Student: The target is a bacterial polyhydroxyalkanoic acid system protein, with this sequence: MEKIIERKLEAGSSIKLQEKLDSRMNELKKKFGGEEMSYYWGQEKKKLMIKSRYFTGEIHLTPKSLQMWIDIPFLFRPFKGKVVTELTNEINSIVNNGENYENTQQAV

The starting design is a 93-residue minibinder: SIELTEEQLAELEERLLEAFAKVIDDEEEAEEYASGLADTVSEAISKGMSIDDIAEQIASFVRGFIVDDMDDDEYNDLYDDVKEVLEEIVAQN

Predicted structure:
């Protein structure tokens, strides 16, 4: 697995992100027909494991950071940039909406 | 192990493009994917990956990352088109 995203989190935001990740995963499951994508949380909800036909992934949460790790199939190596960009946009949307208005103005 | 010739690689790219053009609206994007996948598909075949697995991964990737709102009929048609292309090219060896 390869780390493709690392985001700094504000204090206390990781619990809100767990709830928002659950909600977003349910939306993605509906988009893909419900049976082609699965996810589950590891111990203490520190890792979200994601399994689909076109990648496997893990989202790692600490009090200070969110990381995303993926395993991209060999066939799609030339398109890693597109996959990373799309996943980064999804994660940024979740993180930005998980913070209140004041916190969304903090820089990277 | 099966090694595609340069002529077979060109045929693979052209026929992958024909299949992708049915579901990818942007012609330049379809060309980019067909070109990139022809190379990695050729390598996957030489490594012994099955035609069924290759076709499934391609159709799933297009449905998941490239095309909005691909239905099951479009998915199955893409899978079948890619599978047929690969079977016919591999049979030339």
């Amino acid at each position: 697995m390869e780390k493709i995203i690392e985001r700094k989190l504000e204090a206390g935001s990781s619990i809100k992100l767990q709830e928002k990740l659950d909600s977003r995963m349910n939306e993605l499951k509906k988009k893909f027909g419900g049976e082609e994508m699965s996810y589950y949380w590891g111990q203490e909800k520190k890792k979200l494991m994601i399994k689909s036909r076109y990648f496997t992934g893990e989202i790692h949460l600490t009090p200070k950071s969110l990381q995303m790790w993926i395993d991209i199939p060999f066939l799609f190596r030339p398109f890693k940039g597109k996959v990373v960009t799309e996943l980064t946009n999804e994660i940024n949307s979740i993180v930005n909406n998980g913070e209140n208005y004041e916190n969304t103005q903090q820089a990277v | 192990s099966i090694e595609l010739t340069e002529e077979q690689l060109a045929e693979l790219e052209e026929r992958l493009l024909e299949a992708f053009a049915k579901v990818i609206d942007d012609e330049e994007e379809a060309e980019e994917y067909a070109s990139g996948l022809a190379d990695t598909v050729s390598e996957a075949i030489s490594k012994g990956m099955s035609i069924d697995d290759i076709a499934e991964q391609i159709a799933s990737f297009v449905r998941g990352f490239i095309v909005d709102d691909m239905d099951d009929d479009e998915y199955n048609d893409l899978y079948d088109d890619v599978k047929e292309v690969l079977e016919e090219i591999v049979a030339q060896n």

What site does it cover?

Tutor: A largely hydrophobic patch formed by target F74, L75, F76, P78, F79 and V83, together with Y54 on a loop and the charged R53, R77, K82 and E86. The binder meets it mainly with helices 2 and 3. All structures and outcomes here come from computation, and none is measured. Each mutant is made from the best design so far, the incumbent, and compared with it.

Student: What does Y33W do in binder helix 2?

Tutor: Predicted affinity stays about the same, so the starting design remains the incumbent. Tyrosine lies against target F79 and K82, whereas tryptophan keeps only F79, and binder F61 loses its own contact with F79. The larger ring brings no evident benefit.

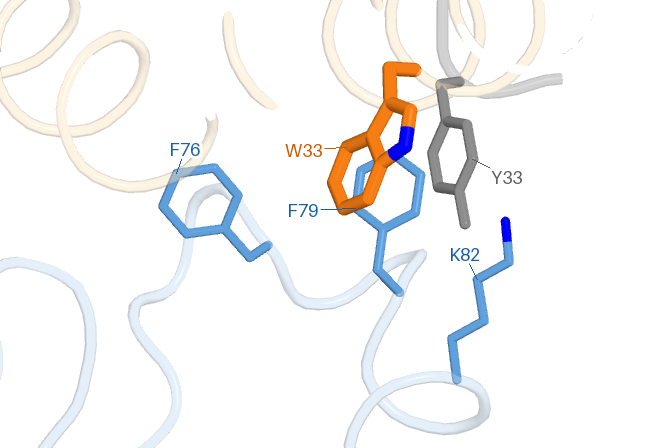
Y33W is shown with the old side chain in gray, the new one in orange, and target F76, F79 and K82 in blue. Each close-up shows one of several predicted models, with close polar atoms joined by dashes; only those that persist from model to model count as bonds in the text.

Student: And F65N, in helix 3?

Tutor: Computed binding goes down, and the mutation is dropped. The phenylalanine sits among target Y54, F55, V83 and E86, while the mutant cannot be placed reliably on the target. A small polar amide is probably a poor substitute for a ring on this mostly nonpolar surface.

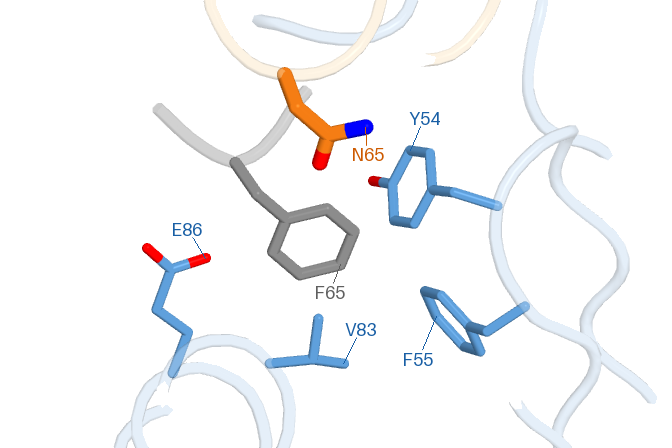
F65N is shown with target Y54, F55, V83 and E86.

Student: What about E43I, F65Y and I66Y together?

Tutor: Predicted affinity falls sharply, so the incumbent stays. There, binder E43 touches target F74 and forms a salt bridge with R77, while binder I66 just grazes target K82. The mutant's placement is uncertain. Losing a charge pair, adding a hydroxyl at 65 or crowding position 66 could each hurt, but their effects cannot be separated.

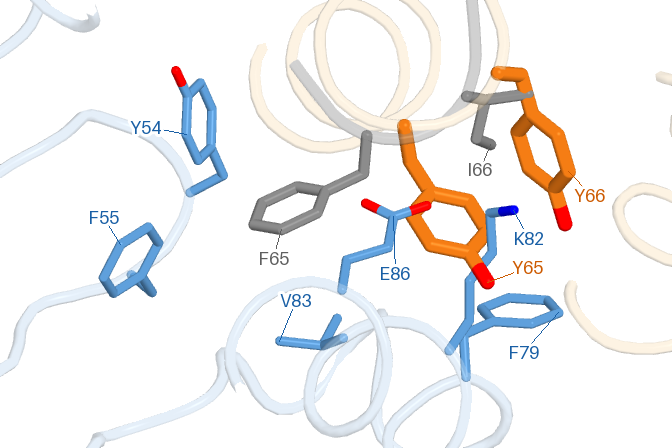
F65Y and I66Y are laid onto the earlier design's pose, near target Y54, F79, K82 and V83.

Student: How do E56N, Q57N and F65S fare, all in helix 3?

Tutor: This mutant is less likely to bind, by the model, and is set aside. In the incumbent, E56 pairs with target R53, and Q57 rests on target L75 and F76. The new contacts are too uncertain to describe. Given F65N, losing the ring is a plausible cause, though the other shortened side chains may contribute.

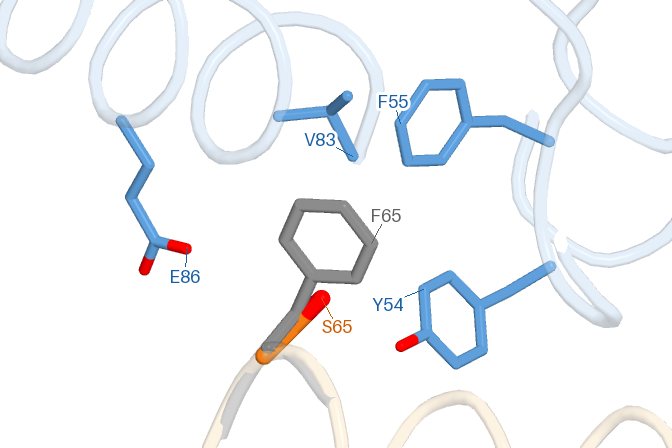
F65S is laid onto the earlier design's pose, beside target Y54, F55, V83 and E86.

Student: What happens with F61H, one turn before position 65?

Tutor: Computed binding hardly moves, and the incumbent stands. Phenylalanine reaches target F76, F79 and V83. Histidine retains only F76, while binder E56 gains packing against target R53. That tolerance suggests the phenylalanine contributes less than its contacts imply.

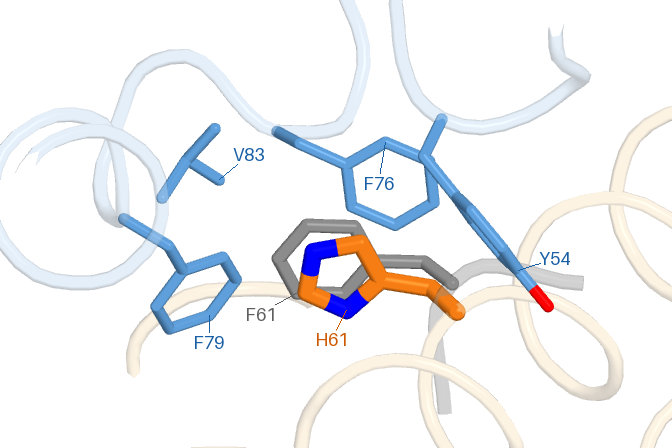
F61H appears with target Y54, F76, F79 and V83.

Student: And L37F with E56Q and I58M?

Tutor: Predicted affinity is essentially level, so none is kept. In helix 2, F37 adds target L75 to the leucine's contacts with F76 and F79. Binder Q56 replaces the salt bridge to target R53 with a hydrogen bond, and M58 loses the isoleucine's faint contact with target F76. These changes may be small or may cancel.

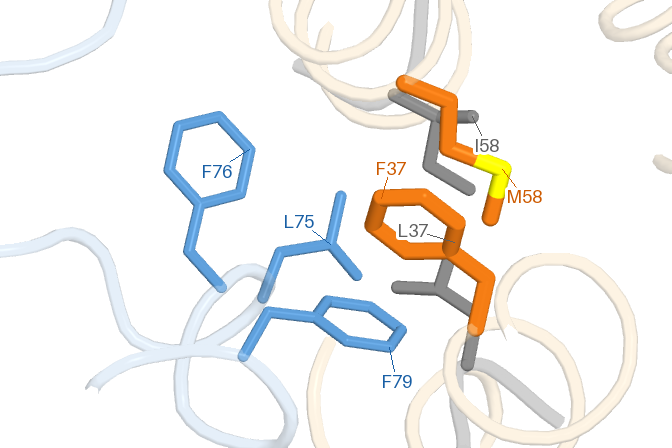
L37F and I58M are shown with target L75, F76 and F79.

Student: What do K47L, E56P and F61N do?

Tutor: They are expected to reduce affinity, and are discarded. They replace a lysine that skims target F74, the glutamate paired with target R53, and the ring against target F76, F79 and V83. No dependable arrangement emerges for the mutant. Proline may disturb helix 3, and asparagine may be too polar for that patch, but neither is isolated.

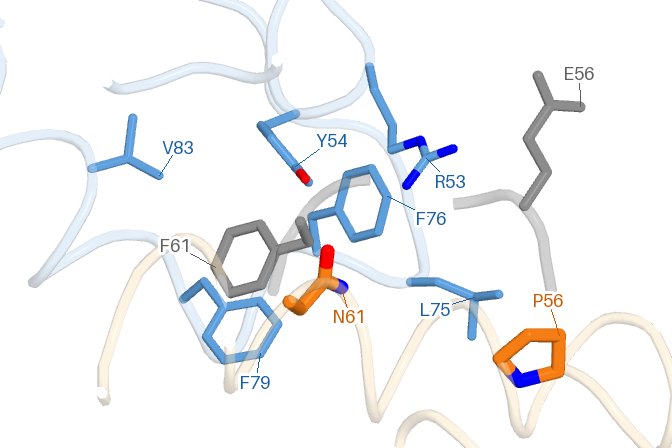
F61N and E56P appear with target R53, Y54, F76 and F79.

Student: What about F61I?

Tutor: Predicted affinity rises greatly, and this mutant becomes the incumbent. Isoleucine keeps target F76 and F79 and exchanges V83 for Y54. Helix 2 gains too: binder Y33 and L37 now meet target P78, and binder K47 settles against target F74. A compact, branched hydrophobe seems to let both helices sit more snugly than either ring does.

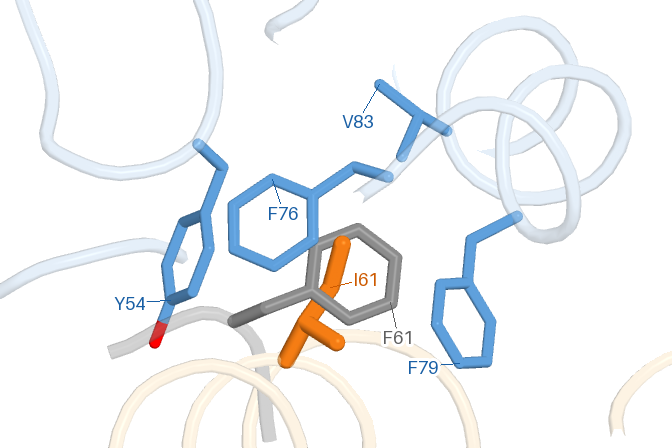
F61I is shown among target Y54, F76, F79 and V83.

Student: And I61V at the same position?

Tutor: Computed binding goes down, so isoleucine stays. Valine touches the same target residues, Y54, F76 and F79, but binder S60 loses a hydrogen bond to target Y54. With one carbon fewer, valine probably fills the space less completely.

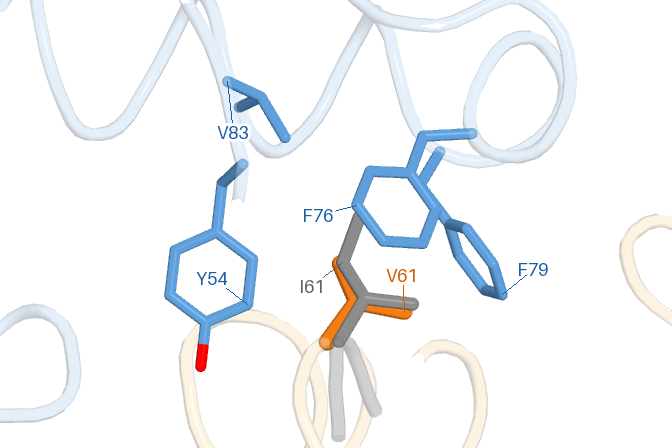
I61V is shown among target Y54, F76, F79 and V83.

Student: How does S60P fare, next door?

Tutor: It is much less likely to bind, by the model, and is not kept. Serine hydrogen-bonds to target R53 and Y54, with a backbone bond to Y54 as well. Proline merely leans on R53, and binder E56 loses its salt bridge. Lacking both a hydroxyl and a backbone NH, proline probably strains the helix besides removing these polar links.

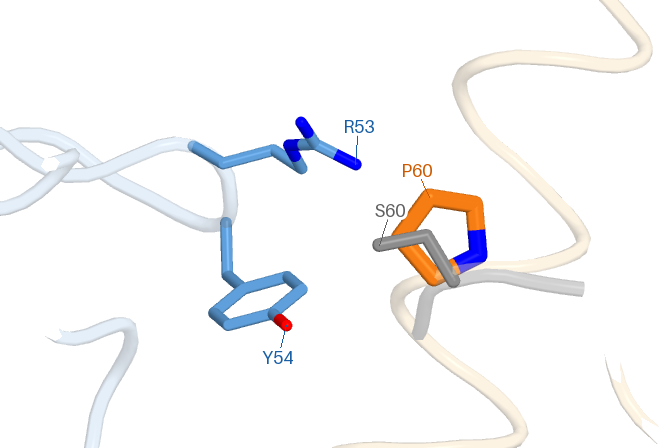
S60P appears beside target R53 and Y54.

Student: What comes of Q57G, I66V and D71T?

Tutor: Predicted affinity is little changed, and the incumbent holds. Glycine gives up the glutamine's packing against target L75 and F76, only brushing the surface. Binder V66 keeps target F79 but loses K82, and loop position 71 has no lasting contact either way. Binder S60 loses a hydrogen bond to target Y54, while binder I54 gains target L75, perhaps compensating.

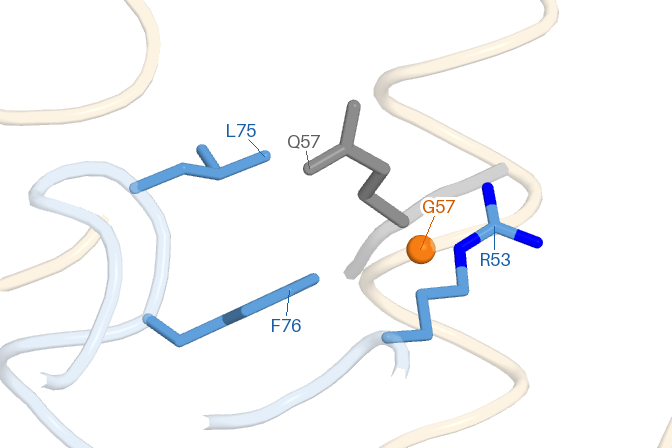
Q57G is shown with target R53, L75 and F76.

Student: And A44M, I58L and F65L?

Tutor: Computed binding goes down steeply, so all are dropped. In the incumbent, A44 meets target F74, I58 lightly touches target F76, and F65 contacts target F32, Y54, V83 and E86. The mutant has no trustworthy placement. The result fits a need for phenylalanine at 65, although extra bulk at 44 or reshaping at 58 could also matter.

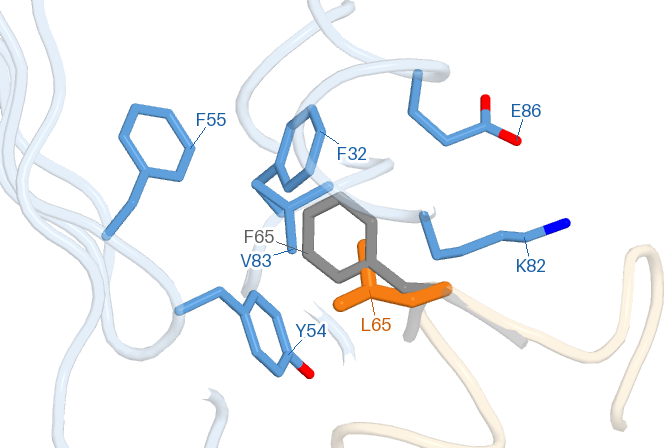
F65L appears with target F32, Y54, V83 and E86.

Student: What do L17F, G64V and I66V do?

Tutor: They are expected to enhance affinity, and all pass into a new incumbent. Glycine 64 scarcely reaches target Y54, whereas valine nestles against target F32 and Y54. Binder F17, in helix 1, stays off the interface like the leucine, and V66 again keeps target F79 without K82. Binder E29 gains a salt bridge to target K82, while S60 loses its backbone bond to target Y54. Covering the aromatics with V64 is the most direct explanation, but no mutant tests it alone.

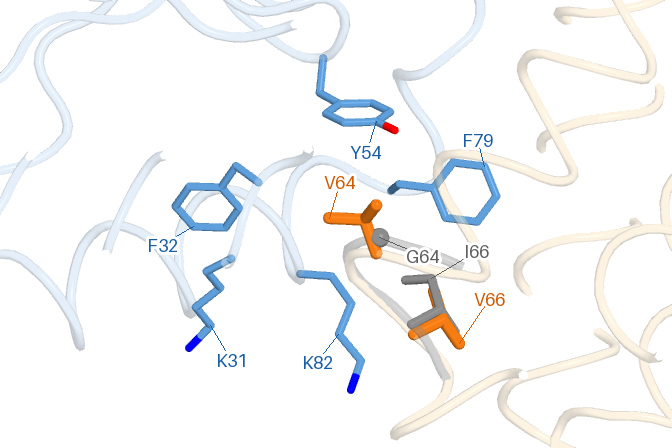
G64V and I66V are shown with target F32, Y54, F79 and K82.

Student: How about Y33L, S60Y and I61F?

Tutor: Predicted affinity falls a long way, and the incumbent stays. Binder L33 keeps target F79 but loses P78. Binder Y60 lies against target Y54 and F55, hydrogen-bonding to S52 instead of Y54, and binder F61 trades target Y54 for F55 and V83. Despite some gains elsewhere, binder L37, K47 and V62 lose target P78, F74 and F79 respectively. This partly reverses the changes seen with F61I, suggesting that bulky rings on helix 3 unseat helix 2, though any of the mutations may contribute.

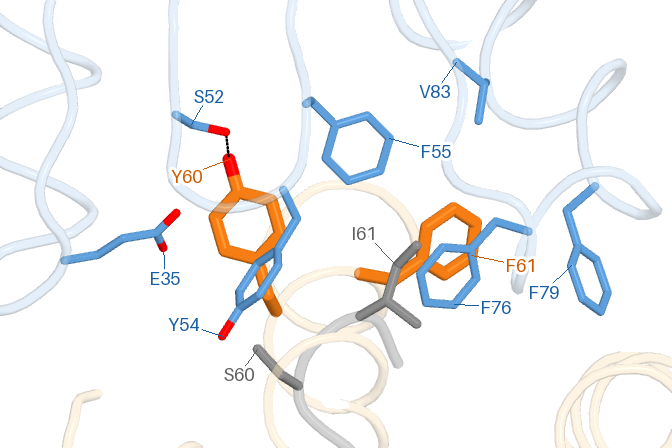
I61F and S60Y appear with target S52, Y54, F55, F76 and F79.

Student: What does E56D do?

Tutor: Computed binding holds steady, and glutamate is retained. Aspartate preserves the salt bridge with target R53, while binder S60 switches its hydrogen bond from target Y54 to R53. Either acid appears able to reach the flexible arginine.

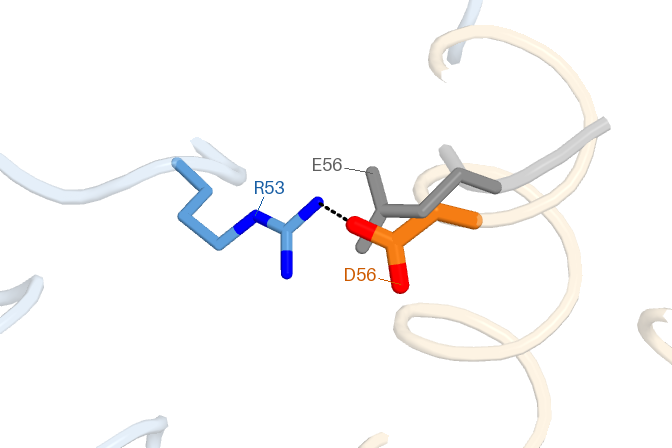
E56D is shown beside target R53.

Student: And E56D combined with Q8L and E27K?

Tutor: This mutant is about as likely to bind, by the model, and is not adopted. Position 8 in helix 1 and position 27 in helix 2 make no persistent target contact before or after. D56 again pairs with target R53, with the same switch at binder S60.

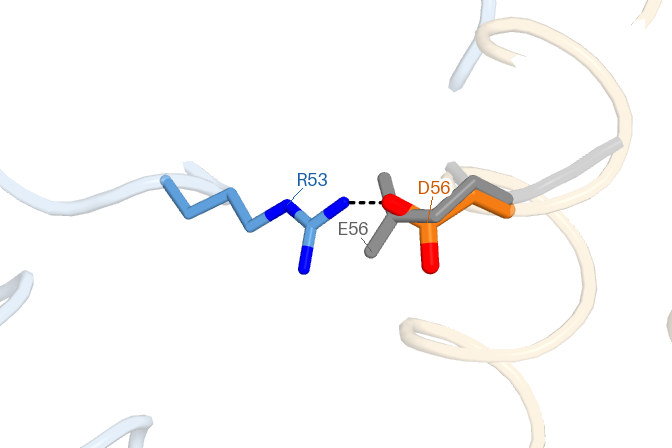
E56D in this combined mutant is shown with target R53.

Student: What about E43R, in helix 2?

Tutor: Predicted affinity is about the same, leaving the incumbent in place. Glutamate rests against target F74, whereas arginine brings a positive charge near target R77. Binder M49 also gains contact with target L75. That may offset the repulsion, or water may screen the charges; the contacts do not settle it.

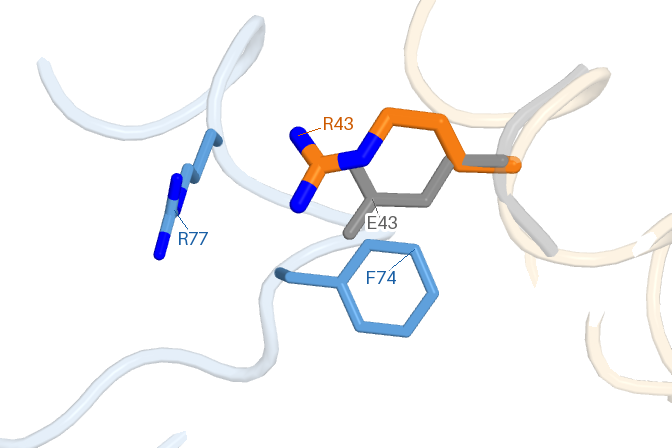
E43R appears with target F74 and R77.

Student: And E29Q, L37I and I54G?

Tutor: Computed binding goes down, and none is carried forward. Q29 loses the salt bridge to target K82, I37 keeps target P78 and F79, and G54 loses a marginal contact with target L75. Binder V41 and F65 gain target L75 and F55 respectively, but binder A44 and K47 both leave target F74. The lost charge pair or a glycine loosening helix 3 could be responsible.

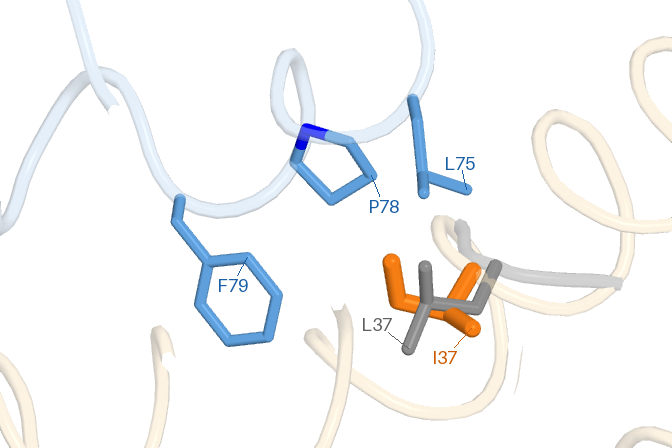
L37I is shown with target L75, P78 and F79.

Student: Which design is best overall?

Tutor: The one carrying L17F, F61I, G64V and I66V. Its predicted affinity is far above the starting design's, and its interface is modelled with confidence. Its sequence is: SIELTEEQLAELEERLFEAFAKVIDDEEEAEEYASGLADTVSEAISKGMSIDDIAEQIASIVRVFVVDDMDDDEYNDLYDDVKEVLEEIVAQN

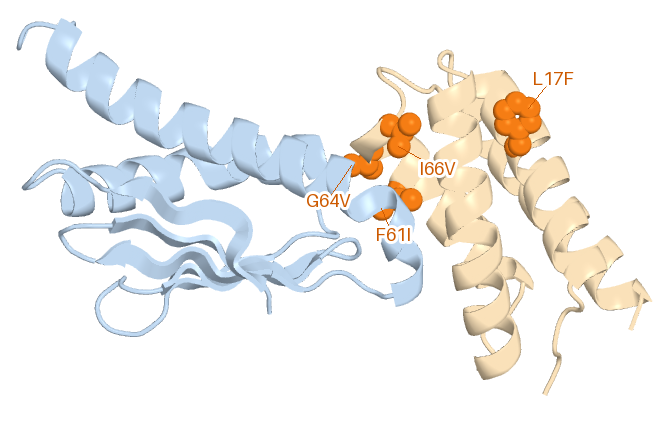
The whole final complex shows the target in pale blue and the binder in pale orange, with side chains that differ from the start as orange spheres.

Student: So what does this target want from a binder?

Tutor: The predictions favor closely fitted hydrophobic side chains on helix 3, facing target F32, Y54, F76, F79 and V83. The clearest preference is isoleucine at 61, where valine seems too small and rings seem to fit less well. Phenylalanine is favored at 65, since every mutant replacing it has lower computed binding, though only asparagine is tested alone. Valine at 64 looks useful, on the evidence of a combined mutant, and a small hydrogen-bonding serine suits 60.

On helix 2, the favored design covers target P78 and F79 with Y33 and L37, hydrogen-bonds to the backbone of target L75 through T40, and meets target F74 with A44 and K47. Acids at binder 29 and 56 pair with target K82 and R53, although 56 tolerates some variation.

The predictions argue against proline in helix 3 and small polar residues at 65, and more tentatively against bulky rings at 60 and 61 together. Enlarging 33 or 37 shows no computed gain, so on this aromatic surface, fit appears to matter more than size.